# Designing a minibinder against an ArpU family regulator

The target was a phage transcriptional regulator of the ArpU family from Lactobacillales, possibly a single domain of the protein.

Target sequence: MTTLLPDVDVEATKKNARRVLRQYSRLEREAGKNYSQRLTVEISDMPRGSASIKSTPIEDMVTKKVTAEKKVWEILEAIYLLPRLSKEILWYSYIDKDHWSVTKIARALDYSDKAIEKYKSRALIEFAEAYHAKQLTVYKMYD

Starting binder: MSRRDRDDDETEEERRRRRRRRRRKLRRRMLAQLAPLLARAFASGGDPDTFEKMIRIFLGFMQ

Here is the predicted structure of the unmutated complex.
Amino acid sequence: MTTLLPDVDVEATKKNARRVLRQYSRLEREAGKNYSQRLTVEISDMPRGSASIKSTPIEDMVTKKVTAEKKVWEILEAIYLLPRLSKEILWYSYIDKDHWSVTKIARALDYSDKAIEKYKSRALIEFAEAYHAKQLTVYKMYD
Amino acid sequence: MSRRDRDDDETEEERRRRRRRRRRKLRRRMLAQLAPLLARAFASGGDPDTFEKMIRIFLGFMQ
């Protein structure tokens, strides 16, 4: 058995996947916050003391909102592409507002805690492979 | 790895039906949280390519 292909660094890949998935709540809040903040500014008096005209703050607000919204849906798309069990585990772990524990997920799906931990580990690798915005999969380096 | 071996009377069909009901409930919860995200995208007037992706994802979760 000759292997010349690089092996996946499972721990580094899972770390990258977790890092992205943990951003979901912040990005989702940013998308909603920018929308709510824009409405508040338009209702209340706009600051007029800046050296720039109002178009610059509005352009920045729209760009931030579109960027945060786009990143939210990039995460959801990668989850959507996963096998059903992987999709459910990552959804309830990172996307659901309550951020379910492994124990809660295991009870809801009728699996043991140990099985869900194992499947969650694989789901993170699958997410890393499905995520298109940047490469999350890490390959081992040889001496 | 199975720790649910506690009801010897339960048939394979009954177990499959119970799991299907649980998954429908979980899917409904996922959709309930996805719907406001889609509505926000409509209200914001976002990028058309992103919006098409959002609808495809939402419909995929409805399966």
């Amino acid at each position: 058995m000759t292997t010349l292909l690089p092996d996946v660094d499972v721990e580094a890949t899972k770390k990258n996947a977790r890092r992205v998935l943990r951003q979901y709540s912040r990005l989702e809040r940013e998308a909603g916050k920018n929308y709510s903040q824009r409405l508040t500014v338009e209702i209340s008096d706009m600051p007029r003391g800046s050296a720039s005209i109002k178009s610059t703050p509005i352009e920045d607000m729209v760009t931030k909102k579109v960027t945060a919204e786009k990143k939210v849906w990039e995460i959801l798309e990668a989850i959507y592409l996963l096998p059903r069990l992987s999709k459910e585990i990552l959804w309830y772990s990172y996307i659901d507002k309550d951020h379910w524990s492994v124990t809660k997920i295991a009870r809801a799906l009728d699996y043991s805690d140990k099985a869900i931990e194992k499947y969650k580990s694989r789901a993170l690798i699958e997410f890393a492979e499905a995520y298109h915005a940047k490469q999350l999969t890490v390959y081992k380096m040889y001496d | 790895m199975s720790r649910r071996d506690r009801d010897d009377d339960e048939t394979e069909e009954e177990r499959r039906r119970r799991r299907r009901r649980r998954r429908r409930k979980l899917r409904r919860r996922m959709l309930a949280q996805l719907a406001p995200l889609l509505a926000r995208a409509f209200a914001s007037g976002g990028d058309p390519d992103t919006f098409e992706k959002m609808i495809r994802i939402f419909l995929g979760f409805m399966q």

The site was a mostly helical surface displaying Trp73, Tyr80, Trp91 and Tyr92, bordered by charged residues and an acidic loop. The binder had 63 residues and two helices. All structures and binding outcomes here are in silico predictions, not measurements. Each candidate added mutations to the working design, the best binder so far, and was compared with it.

## Around the target's Trp73

The first candidate combined M1P, K53R, M54A and F61L. Met1 was free of the target, Lys53 paired with target Glu77, Met54 touched Trp73, and Phe61 lay against Ile79, Tyr80, Lys87 and Trp91. The predicted grip was about as tight as before, so the starting binder stayed. Arg53 and Ala54 preserved their contacts, while Leu61 only grazed Tyr80. New packing by binder Thr50 and Ile57 may have compensated.

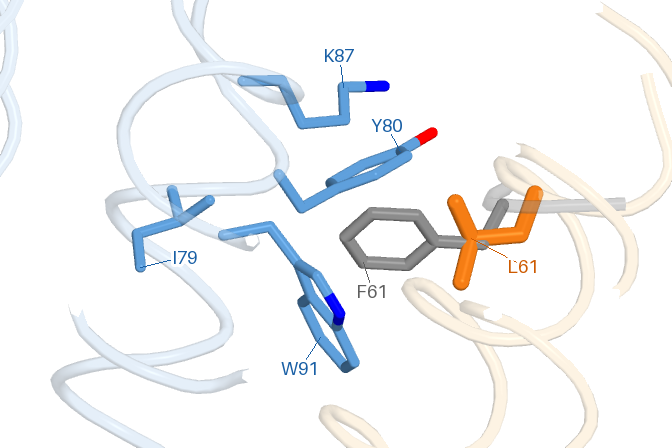
F61L beside target Ile79, Tyr80, Lys87 and Trp91, with the old side chain gray, the new one orange and target residues blue. These views use one predicted model apiece and draw its polar contacts as dashes; a bond that most other predictions lack is treated as absent in the text.

Next came R3N, A39Y, A41L and F58Y. Of the old residues, only Ala41 reached the target, brushing Glu69. With these in place, predicted binding rose, and all four entered the working design. Leu41 packed against target Val72 and Trp73, while the other three made no steady contact. The larger hydrophobic side chain plausibly filled spare room, though it was not tested alone.

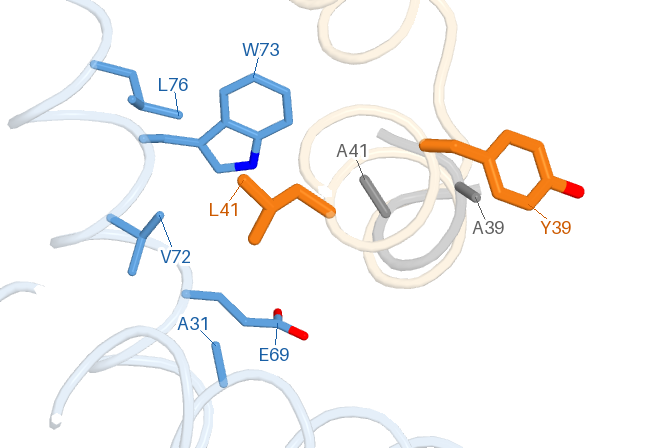
A41L and A39Y with target Glu69, Val72 and Trp73.

S2A, L37R and I57V followed. Ser2 had no partner, Leu37 rested on target Glu28, and Ile57 on Trp73, Leu76 and Tyr80. Relative to the working design, the modelled interaction was far weaker. Arg37 gained a salt bridge to Glu28 and a hydrogen bond to Tyr24, but Val57 lost Leu76 and binder Leu41 lost Val72. The polar gains apparently did not repay the disturbed packing.

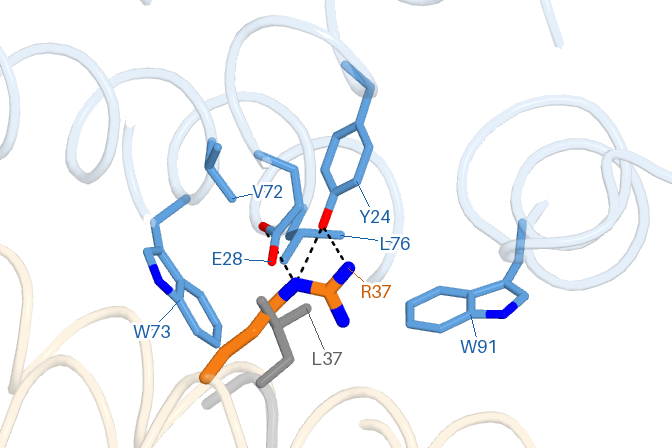
L37R among target Tyr24, Glu28 and Trp73.

## The acidic loop and flanking helices

Another candidate carried R29V, Q33I, L34W and G60E. Arg29 formed salt bridges with target Asp96 and Asp98, Gln33 hydrogen-bonded to Asp96 and Lys97, Leu34 touched Trp91, and Gly60's backbone bonded to Lys87. The set was predicted to reduce affinity sharply. No reliable pose emerged, but hydrophobic replacements could not have supplied the same polar bonds to the loop.

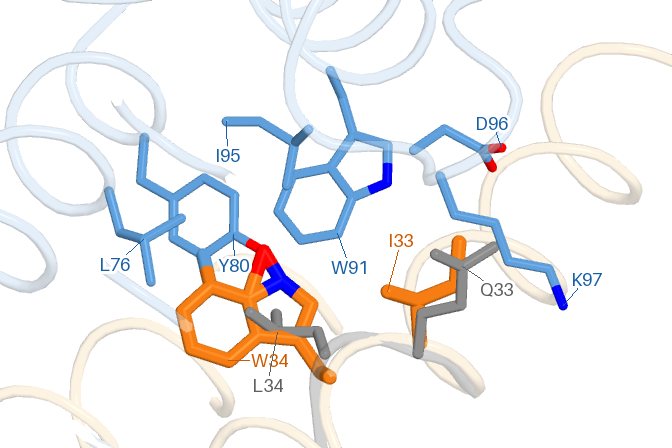
Q33I and L34W near target Trp91, Asp96 and Lys97.

M1E, S44N and Q63H changed the free Met1, a serine hydrogen-bonded to target Glu69, and a glutamine grazing Arg84 and Lys87. Binding was expected to go down. Asn44 merely brushed Lys65, and neither terminal residue engaged the target. The longer amide may have been poorly placed to replace serine's bond.

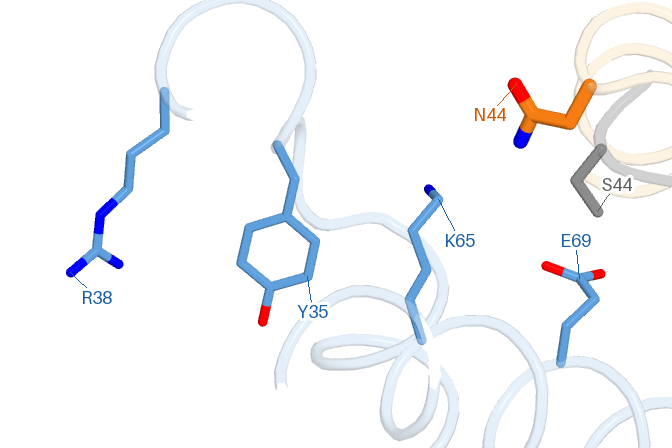
S44N near target Lys65 and Glu69.

L26Y, R29E and I57R were then combined. Leu26 nestled among target Tyr92, Trp100, Ala108 and Leu109, Arg29 faced the aspartates, and Ile57 covered Leu76 and its aromatic neighbours. The predictions left this binder holding on much less tightly, with no dependable pose. Likely liabilities were a negative charge facing an acidic loop and a positive one on a hydrophobic patch.

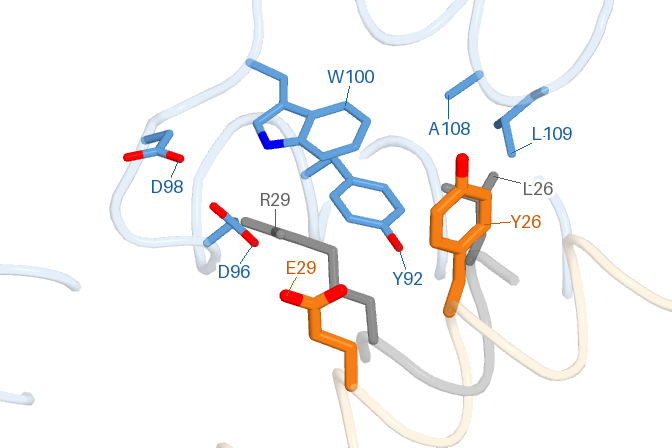
L26Y and R29E with target Tyr92, Asp96, Asp98 and Trp100.

The next mutations were D7L, M30R, R56L and I57M. Asp7 made no contact, Met30 touched target Trp91, Arg56 hydrogen-bonded to Tyr80, and Ile57 packed beside it. With them, computed binding fell. Arg30 formed a salt bridge with Glu88, but binder Arg23 lost its packing there, suggesting competition. Leu56 could not hydrogen-bond to Tyr80, and Met57 no longer touched that ring.

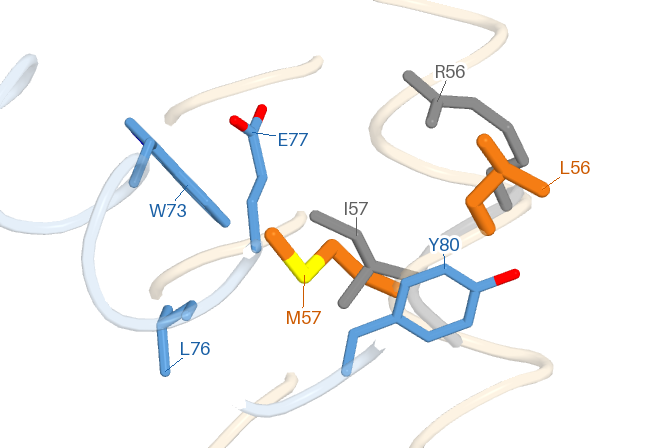
I57M and R56L against target Trp73, Leu76 and Tyr80.

## Glu88 and the aromatic surfaces beside it

R23K, R40V, G60L and F61L came next. Arg23 and Arg40 formed salt bridges with target Glu88 and Glu28 respectively, Gly60 bonded to Lys87, and Phe61 reached Trp91 and nearby residues. The predicted interaction was much weaker than the working design's. The pose shifted: Lys23 lost contact, Val40 met Tyr35, and both leucines settled on Tyr80. Since F61L had been tolerated in other company, the loss of Arg23 or added bulk at position 60 seemed likelier causes.

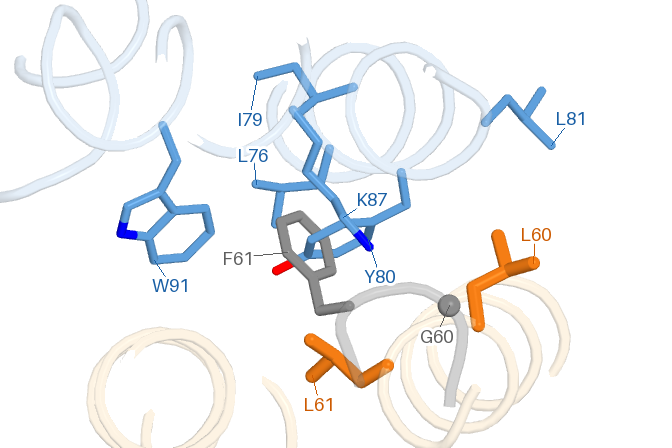
F61L and G60L near target Tyr80, Lys87 and Trp91.

R6E, L26Y and R40N replaced the unengaged Arg6, the leucine beside target Tyr92 and Trp100, and the arginine paired with Glu28. In the modelled complex, this was an affinity-reducing change. The binder moved, Tyr26 leaving Trp100, Ala108 and Leu109 for Glu88 and Trp91, while Asn40 bonded to Gly32 and Lys65. Tyrosine may have been too large for leucine's niche.

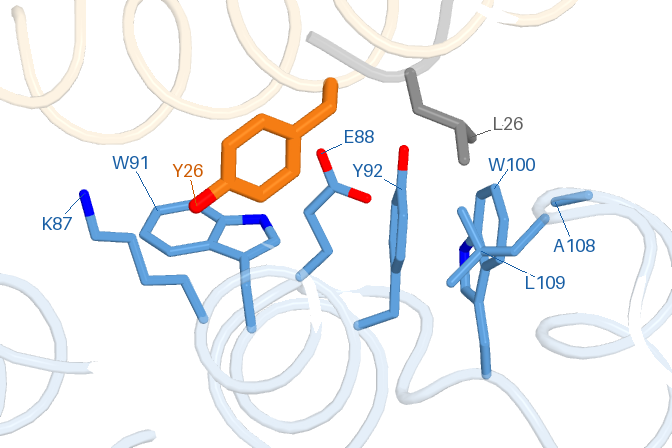
L26Y among target Glu88, Trp91, Tyr92 and Trp100.

R23N, K53Q and I57L altered the binder's partners for target Glu88, Glu77 and Leu76 respectively. Predicted binding went down steeply. Asn23 made no steady contact, Gln53 hardly reached Glu77, and Leu57 traded Leu76 for Glu77. Neutral amides cannot form salt bridges, which probably accounted for part of the drop.

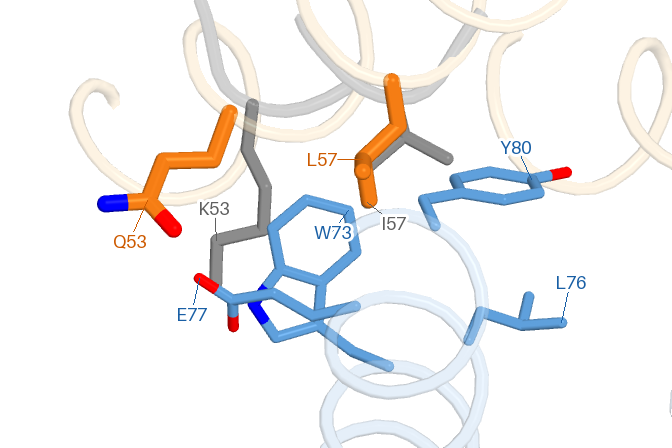
I57L and K53Q beside target Trp73, Leu76 and Glu77.

The following candidate held R6K, R18I, R23E and Q33F. Arg6 was free, Arg18 paired with target Asp110, Arg23 with Glu88, and Gln33 bonded to the acidic loop. The binder was predicted to attach far less tightly. Ile18 and Glu23 lost contact, and in a shifted pose Phe33 packed on Tyr24, Leu76, Trp91 and Ile95. That hydrophobic gain apparently could not replace the polar anchors.

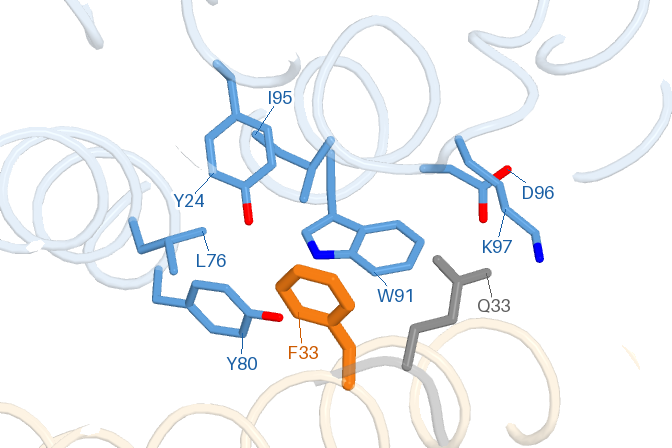
Q33F with target Tyr24, Leu76, Trp91 and Ile95.

L26V, R29Q and L38F changed the leucine beside target Tyr92, the arginine bridging Asp96 and Asp98, and a leucine on Trp73. With this trio, modelled binding declined. The binder slid, Val26 touching only Glu88 and Tyr92, while Phe38 stayed on Trp73. Gln29 hydrogen-bonded to Tyr92 but left the aspartates, suggesting that the missing charge mattered.

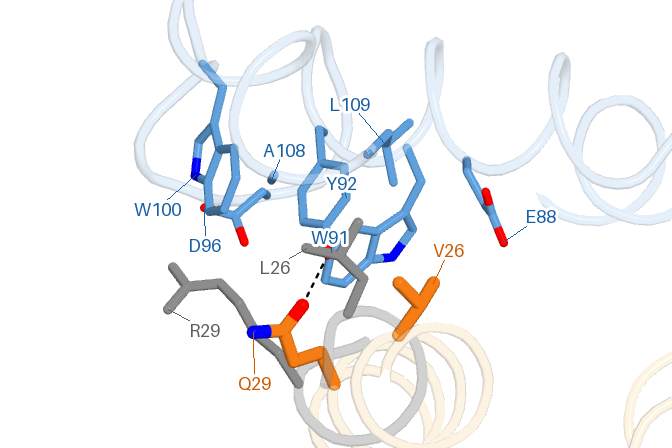
L26V and R29Q near target Tyr92, Asp96 and Trp100.

## The Glu28 edge and the Tyr80 face

R4H, L37I and R40Q were tried next. Arg4 had no partner, Leu37 packed on target Glu28, and Arg40 formed a salt bridge with it. Relative to the working design, the predicted interaction was stronger, and all three were carried forward. His4 stayed free, Ile37 kept Glu28, Gln40 only skimmed Ala31 and Gly32, and binder Leu34 gained Leu76. The contacts explained little, although that salt bridge was evidently dispensable here.

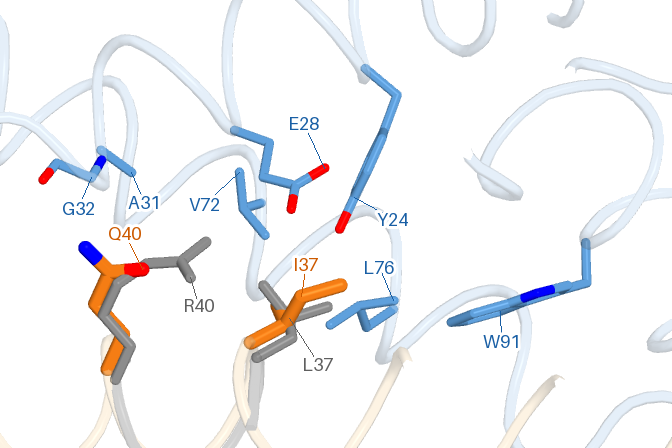
L37I and R40Q near target Glu28, Ala31 and Gly32.

Then came R18Y, R22S, R27F and F61Y. Arg18 paired with target Asp110, Arg22 bonded to Arg107's backbone, Arg27 sat near the like-charged Arg84, and Phe61 lay on the Tyr80 face. The variant's computed affinity was greatly reduced. Tyr18 packed on Asp110, Ser22 bonded to Ala108, Phe27 touched Arg84, and Tyr61 bonded to Leu76's backbone. Binder Arg56 and Ile57 lost their links to Tyr80 and Leu76, so the hydroxyl may have unsettled helix 2, though the lost Asp110 salt bridge was also suspect.

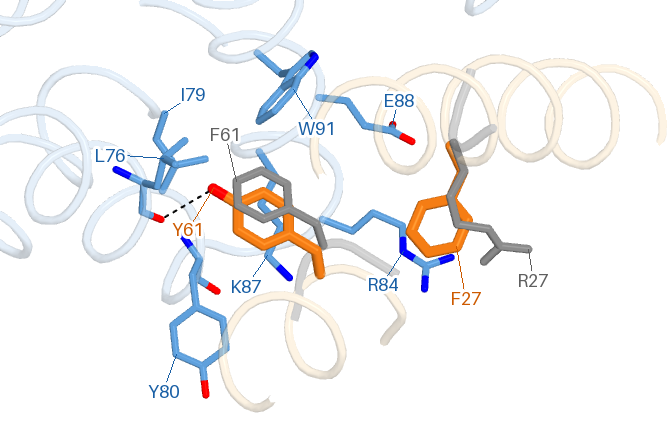
F61Y and R27F with target Leu76, Tyr80, Arg84 and Trp91.

M30V, L41V, R56Q and G60I replaced binder residues contacting target Trp91, Val72 and Trp73, Tyr80, and Lys87 respectively. Binding was expected to drop a long way. In the shifted pose, Val30 kept Trp91, Val41 only brushed Glu69, Gln56 lost contact, and Ile60 met Tyr80. Valine, like the original alanine, seemed too short at position 41, and bulk at 60 may have displaced the helix.

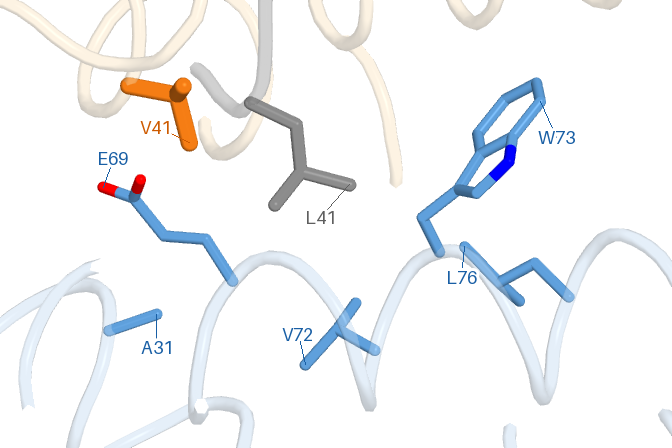
L41V beside target Glu69, Val72 and Trp73.

## Along Trp91 and Tyr92

L34K, I57A and Q63R changed Leu34, packed on target Leu76 and Trp91, Ile57, on Trp73, Leu76 and Tyr80, and the loosely engaged Gln63. The predictions indicated far looser binding and gave no trustworthy pose. Burying a lysine while shrinking isoleucine would probably spoil the hydrophobic centre.

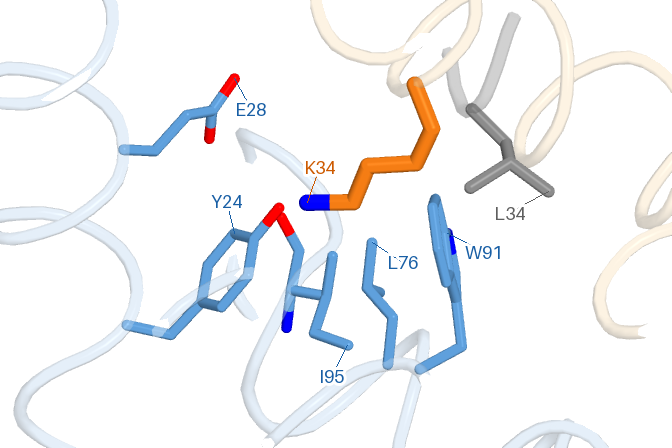
L34K laid onto the earlier design's pose, near target Leu76 and Trp91.

S2A, L26V and I55R altered two residues without steady contacts and the leucine beside target Tyr92 and Trp100. With these in place, predicted binding stayed about level, and the working design was retained. Ala2 and Arg55 remained free. Val26 lost Trp100 but kept Tyr92, Ala108 and Leu109. Valine could therefore serve here, which pointed to R29Q or L38F in the earlier L26V candidate's decline.

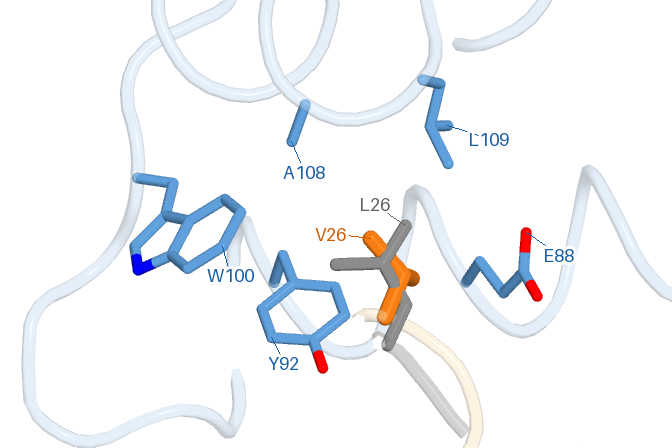
L26V among target Tyr92, Trp100, Ala108 and Leu109.

R23Y, R29Y, T50F and F61V replaced the arginines paired with target Glu88 and the loop aspartates, a threonine on Trp73, and the phenylalanine reaching Trp91. The modelled interaction was far weaker, and no convincing pose was found. Removing both charged anchors was a plausible cause, though not an isolated one.

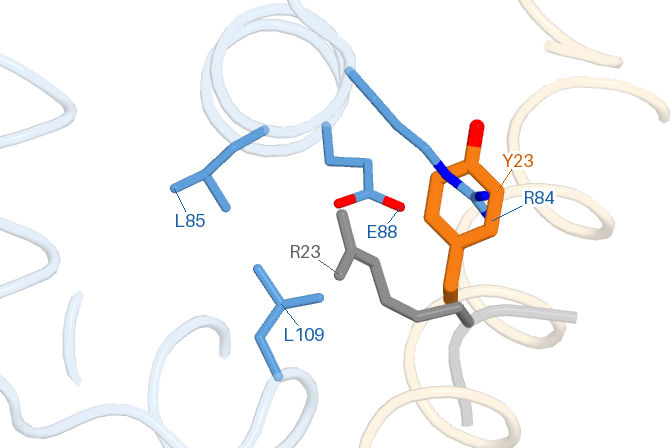
R23Y laid onto the earlier design's pose, near target Arg84, Glu88 and Leu109.

## The whole interface

The best design carried R3N, R4H, L37I, A39Y, R40Q, A41L and F58Y. It was predicted to bind far better than the start, with a confidently modelled interface.

Final binder: MSNHDRDDDETEEERRRRRRRRRRKLRRRMLAQLAPILYQLFASGGDPDTFEKMIRIYLGFMQ

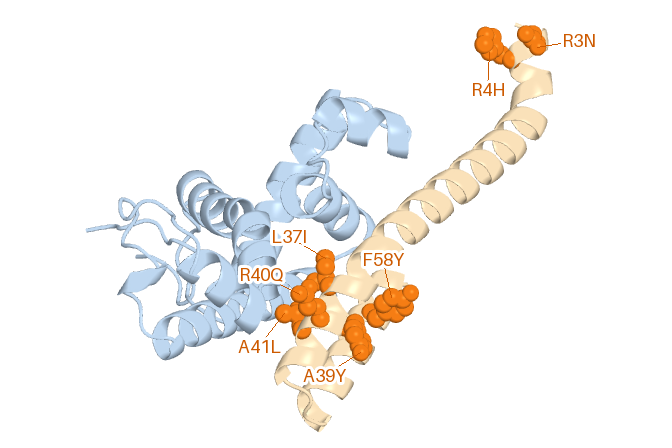
The final complex, with the target pale blue, the binder pale orange and side chains differing from the start as orange spheres.

Because mutations came in groups, the preferences at single positions are inferences. The predictions favored a hydrophobic centre: binder Leu34 on target Leu76 and Trp91, Leu41 on Val72 and Trp73, and Ile57 on Trp73, Leu76 and Tyr80. Position 26 suited leucine or valine beside Tyr92, and position 61 suited phenylalanine, with leucine tolerated in one setting.

Around that centre, they favored binder Arg23 facing target Glu88, Arg29 and Gln33 facing the acidic loop, Arg18 near Asp110, and a positive residue at 53 for Glu77. Binder Ser44 and Arg56 supplied hydrogen bonds to Glu69 and Tyr80, while Ile37 and neutral Gln40 suited the Glu28 edge. They disfavored charges at binder positions 34, 37 and 57, tyrosine at 26, bulk at 60, and replacement of the arginines at 23 and 29.